The starting design is a 64-residue minibinder set against a restriction endonuclease. None of these binders has been made or tested; their structures and binding outcomes are all computed.

Target: MFGEFEITGKQFHLAAMLASIEFDQWRLKSDACKQSRLVGVLGEMFAGMYLEGQAGGRSCIPQGLLMRTGLFSANTIDRGDIIMVGKRKVKSGPDYREHMIDAVWTYEVKATSGIRRGLVEARCAHEYLTRRVAGVILVGVSFGQHSAHGVIEDIAEPYVIVNDWPLLEVEGKEYYESPLVRRKMDWENSN

Starting design: MLTIKEVKDAIDEALENLKNGKYTFEDAFKAVGKAIKEGDLKDDPEIHEKLLEFLKGVKEVAKQ

Backbone model:
């Protein structure tokens, strides 16, 4: 629907290295931890590829990847997984004339492997709404031998998520579920 | 203890060594991490900006 991408070669090696890095120790503590981190890193890379293709020459700032490296603290600058900087048109002033102002868009990325349920924890969705996040990007990740395939499953504004997405409870936590991803999963299970 | 300029220079050197094949990705990130630790600059906004520049360079190398 939104896009599909492949990460191979040096890009895959970079993702694997980023998933294994712990700045203070440079060691991965468990294989499960490493795999979960790898899915997250790849998700952010796939989302970045998608956004750069849509941005018409604007670059996305991979702040989420930086934070995952542990090379920098998030205390002063945490604004989201992906930051896009540019200009937008507004009409204002006494003549209501069109002009350009600086703008920042931030995106949050939720990546999963295997089962693609399209879930966003309700607590996170409301936080994103408060922070005025421009979009939440759902990425499905699957693996080859030394490669990964990424599917951008859905993109939604937090306002849409909290107001339009069905709410469900899993093990005491509330989640919003993407209707698009749910319909895709239901079709796959029926066929 | 390294100054901000010395840390920025170390980051530039790590990226150059990555570009010319002297460093693996791991080597480059280790060198940058060492410099930031030696300068005690994990929270410095100028270093944050430099790290974003570094990551952009790393992405470009990874595409090749």

The binder lays its second and third helices on a largely nonpolar surface. From helix 2, F25 and F29 cover a target helix bearing L14, M17 and L18. From helix 3, L51, L52 and L55 meet a patch formed by the target's I61, P62, L66, L71 and F72, while A62 lies against its K10 and Q11. Between these helices, the binder's loop residue K42 hydrogen-bonds to the backbone of the target's G70.

## Mutant 1: position 52

Replacing L with I at position 52, in helix 3, puts the mutant far ahead in the prediction. Leucine touches the target's I61 and L66, whereas isoleucine touches only I61. Elsewhere, the binder's E26 gains a hydrogen bond to the target's H13, and K56 gains one to its C60 backbone, although K42 loses its bond to G70. The earlier branching of isoleucine may let the helix settle differently. This mutant becomes the working design.

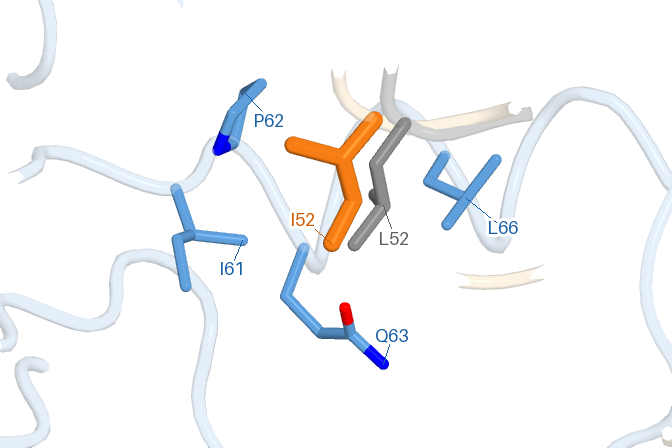
L to I at position 52 near the target's I61, P62, Q63 and L66, with the old side chain gray, the new one orange and target residues blue. These views use one predicted model apiece and draw its polar contacts as dashes; some don't hold up in repeat predictions, and the text doesn't count them.

## Mutant 2: positions 26, 29 and 56

With E to A at position 26, F to M at 29 and K to L at 56, the prediction is about level. Alanine gives up the hydrogen bond to the target's H13, and leucine gives up the one to C60 while still touching P62. Methionine keeps the target's M17 and T69 but loses L18, suggesting that a flexible nonpolar chain can partly substitute for the ring. The working design is unchanged.

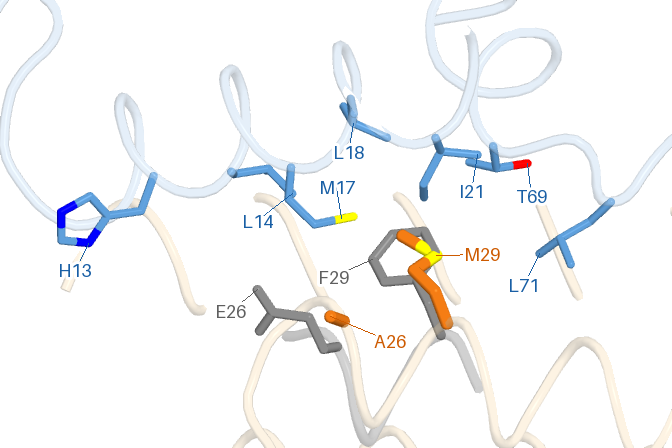
F to M at 29 and E to A at 26, with the target's H13, M17, L18 and T69.

## Mutant 3: positions 25, 29 and 44

This mutant combines F to E at position 25, F to M at 29 and D to A at 44, and falls far behind in the prediction. No reliable binding arrangement emerges. Methionine was tolerated in mutant 2, and the loop residue D44 only grazes the target. Suspicion therefore falls on position 25, where a charge replaces a ring resting on the target's K10, H13 and L14.

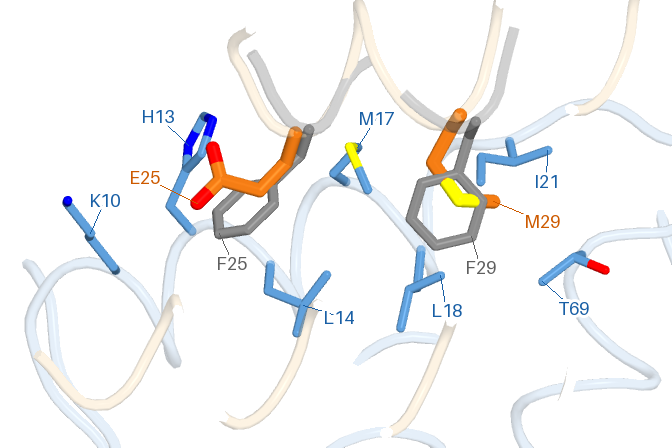
F to M at 29 and F to E at 25, with the target's K10, H13, L14 and M17.

## Mutant 4: positions 27 and 43

D to E at position 27 and D to K at 43 bring the mutant out ahead in the prediction. Position 27, in helix 2, has no lasting target contact in either form. In the binder's loop, aspartate only brushes the target, whereas the longer lysine rests against its S73, and neighboring K42 recovers its bond to G70. A better-seated loop is plausible, though neither replacement is tested alone. Both enter the working design.

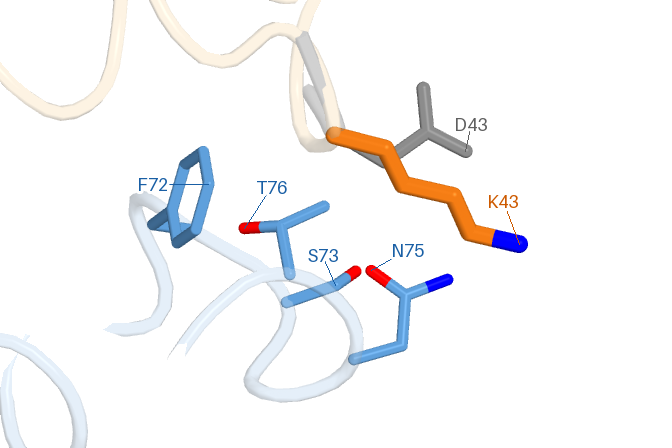
D to K at 43, with the target's F72, S73, N75 and T76.

## Mutant 5: position 62

A single replacement, A to F at position 62, leaves the mutant far behind in the prediction. Alanine, near the end of helix 3, fits against the target's K10 and Q11. With phenylalanine the complex has no dependable placement, probably because the ring needs more room than this spot offers.

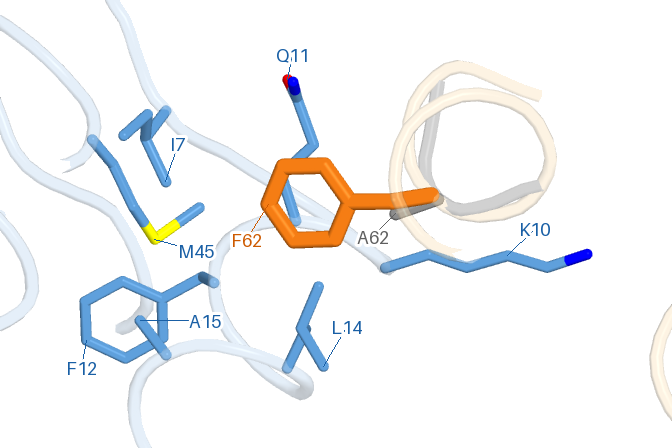
A to F at 62, laid onto the earlier design's pose, with the target's K10, Q11, L14 and M45.

## Mutant 6: positions 43, 52 and 55

The replacements are K to Q at position 43, I to D at 52 and L to K at 55, and the mutant comes out far behind in the prediction. No convincing complex forms. The binder's I52 and L55 had covered the target's I61, P62, L65 and L66. Burying charges there would mean stripping away their water, a likely cost, though the loop replacement may also contribute.

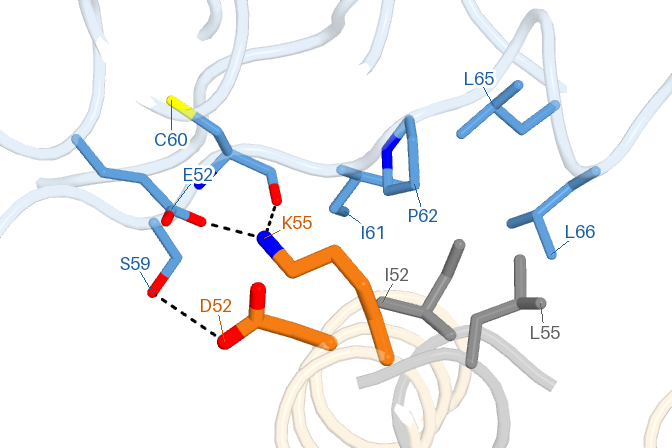
L to K at 55 and I to D at 52, with the target's I61, P62, L65 and L66.

## Mutant 7: positions 4, 48 and 59

Here I to V at position 4 accompanies H to Q at 48 and K to L at 59, and the result is ahead in the prediction. In helix 3, histidine had bonded to the target's Q63 and touched F72 and I77. Glutamine keeps F72 and hydrogen-bonds to T76 and the S73 backbone, an apt use of an amide that can both donate and accept. Leucine trades a salt bridge with the target's E52 for nonpolar contact with P62. Position 4, in helix 1, stays off the interface. The credit cannot be divided, and all three join the working design.

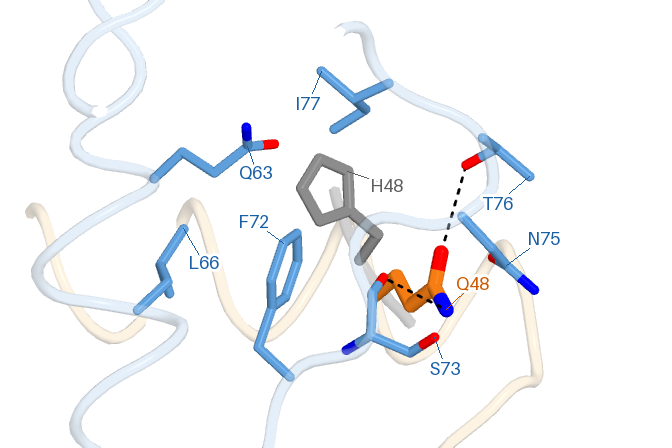
H to Q at 48, with the target's Q63, F72, S73, T76 and I77.

## Mutant 8: positions 33 and 55

Pairing G to I at position 33 with L to D at 55 sends the mutant far behind in the prediction. Isoleucine, in helix 2, adds contact with the target's L71. Aspartate hydrogen-bonds to the target's T69 but lets go of P62 and L65, while the binder's Q48 and L51 lose F72. The new bond seems poor compensation for placing a charge on a nonpolar patch.

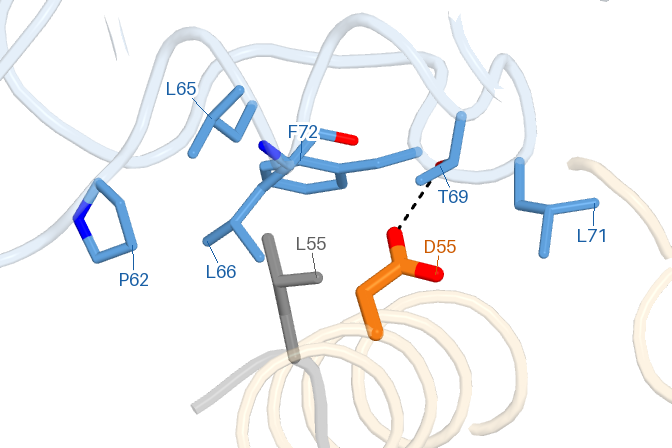
L to D at 55, with the target's P62, L65, L66 and T69.

## Mutant 9: positions 43, 48 and 52

The mutant with K to D at position 43, Q to E at 48 and I to E at 52 comes out behind in the prediction. Aspartate gains a hydrogen bond to the target's S73. At 48, however, glutamate lacks the amide's donor group, and the bonds to the S73 backbone and T76 disappear. Glutamate at 52 loses the target's F72 and brings charge beside I61 and L66. Either could account for the setback.

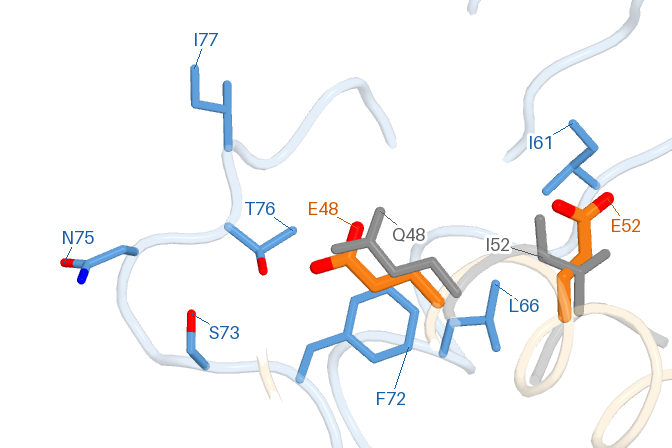
Q to E at 48 and I to E at 52, with the target's I61, L66, F72, S73 and T76.

## Mutant 10: positions 52, 59 and 62

Making I to K at position 52, L to I at 59 and A to G at 62 also leaves the design behind in the prediction. Lysine still reaches the target's I61, L66 and F72, and isoleucine still meets P62. Glycine exchanges alanine's side-chain contacts for a backbone bond to the target's Q11. A partly buried charge or a helix loosened by glycine may be responsible.

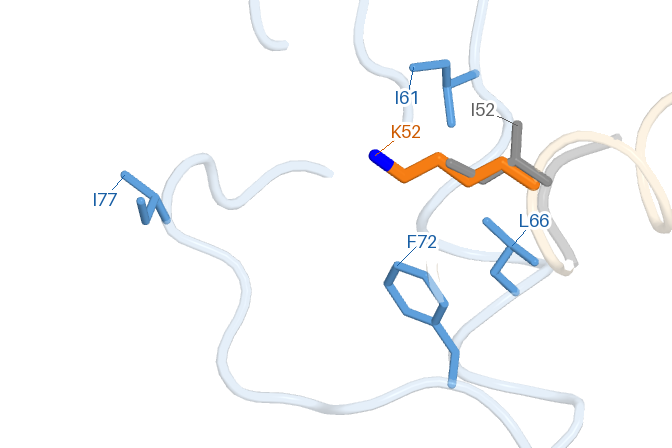
I to K at 52, with the target's I61, L66, F72 and I77.

## Mutant 11: positions 29, 52 and 56

F to V at position 29, I to L at 52 and K to A at 56 together land far behind in the prediction. The smaller valine leaves the target's M17, L18 and T69 and touches L71 instead. Leucine retains only L66, and alanine loses lysine's hold on the target's S59, C60 and P62. Both helices thus give up contacts, and the reversal at 52 undoes an earlier gain.

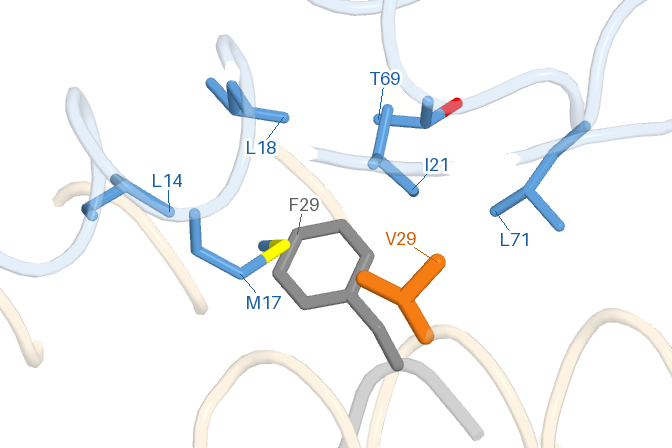
F to V at 29, with the target's M17, L18, T69 and L71.

## Mutant 12: positions 55 and 62

After L to T at position 55 and A to E at 62, the mutant trails far behind in the prediction. The shorter, more polar threonine keeps the target's L66 but loses P62 and L65. Glutamate touches the target's K10 without forming a salt bridge, and loses Q11. Position 55 may now be underfilled and 62 crowded.

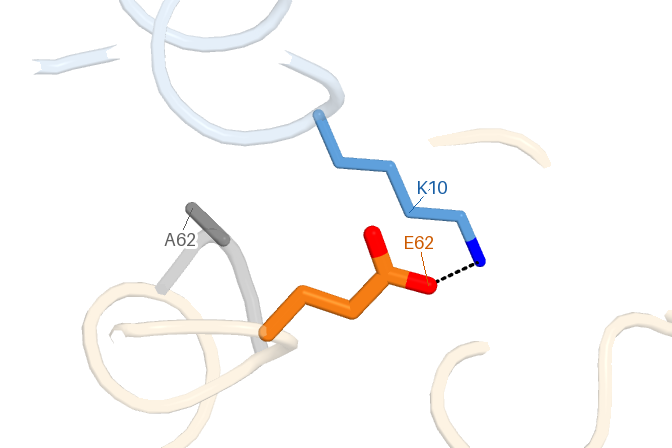
A to E at 62 beside the target's K10, with the old binder laid onto the new pose.

## Mutant 13: position 63

K to Y at position 63, at the tip of helix 3, comes out far behind in the prediction. Lysine scarcely reaches the target's Q11, while tyrosine lies against Q11 and M49. Meanwhile, the binder's A62 loses the target's K10. The ring may displace the helix end, although the contacts hardly explain so large a drop.

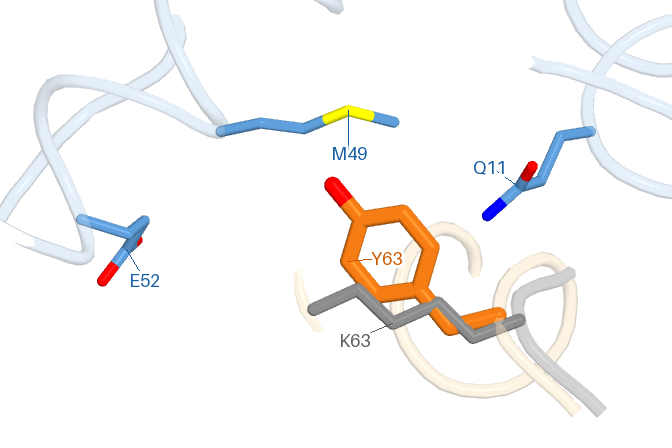
K to Y at 63, with the target's Q11, M49 and E52.

## Mutant 14: positions 29 and 59

With F to D at position 29 and L to V at 59, the mutant is far behind in the prediction. Its placement on the target is uncertain. Valine shortens the side chain that met the target's P62, but the harsher change is probably aspartate, which offers a charge where the target's M17 and L18 had a ring.

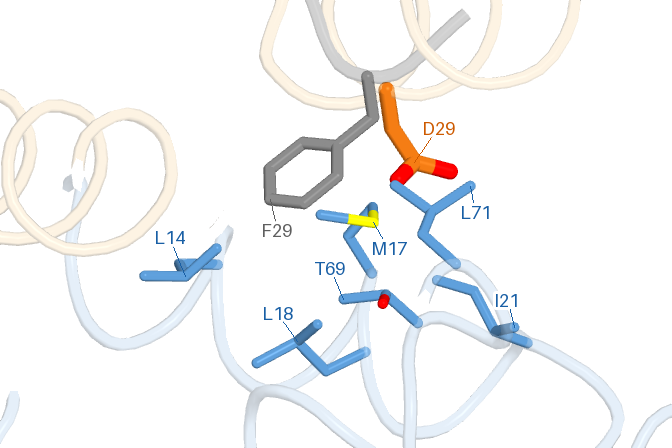
F to D at 29, with the target's L14, M17, L18 and T69.

## Mutant 15: positions 29 and 56

F to D at position 29, now joined by K to I at 56, again falls far behind in the prediction. No trustworthy arrangement is found. Isoleucine cannot make lysine's side-chain hydrogen bonds, but leucine there was tolerated in mutant 2. That points toward aspartate, the replacement shared with mutant 14.

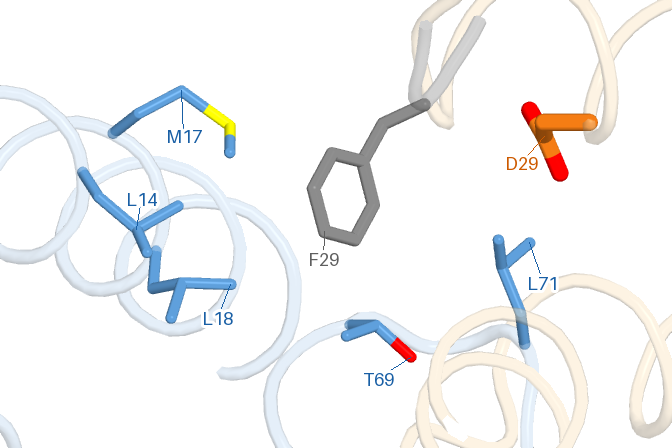
F to D at 29, laid onto the earlier design's pose, with the target's M17, L18 and T69.

## Mutant 16: position 26

Changing E to I at position 26, in helix 2, puts the mutant behind in the prediction. Isoleucine keeps contact with the target's M17 but cannot hydrogen-bond to H13. Mutant 2 lost that bond too and stayed level, so isoleucine's branched shape may also matter.

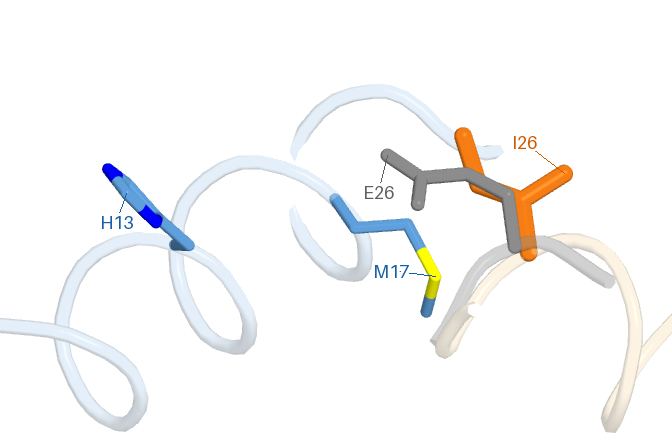
E to I at 26, with the target's H13 and M17.

## What the target wants

The best design is mutant 7, far ahead of the start in the prediction and with a confidently modelled interface. It carries V4, E27, K43, Q48, I52 and L59.

Final design: MLTVKEVKDAIDEALENLKNGKYTFEEAFKAVGKAIKEGDLKKDPEIQEKLIEFLKGVLEVAKQ

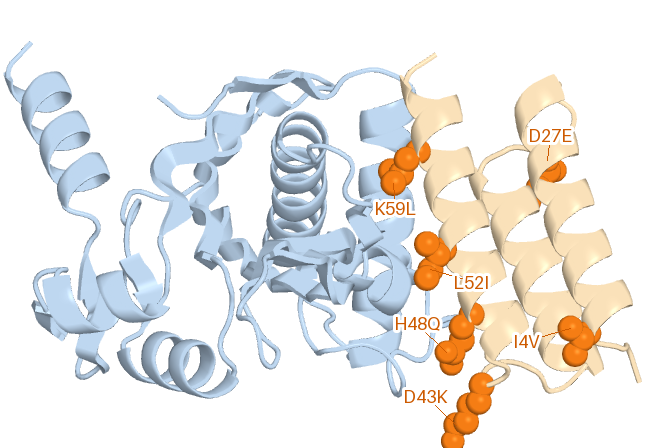
The final complex, with the target pale blue, the binder pale orange and side chains that differ from the start as orange spheres.

The predictions favor a nonpolar center. On helix 2, the binder's F25 and F29 cover the target's L14, M17 and L18, and methionine appears passable at 29. On helix 3, L51, I52, L55 and L59 cover the patch running from the target's I61 to F72, with isoleucine preferred over leucine at 52. Position 62 suits a small alanine.

Around the edge, the favored design has hydrogen-bonding side chains: E26 for the target's H13, K42 for G70, Q48 for S73 and T76, and K56 for S59 and C60. Those at 26 and 56 appear dispensable in at least one combination.

The predictions argue against aromatic bulk at 62 or 63 and isoleucine at 26. They also disfavor charge at 25, 29, 52 or 55 and shorter side chains at 29 or 55, although that evidence comes from combined replacements.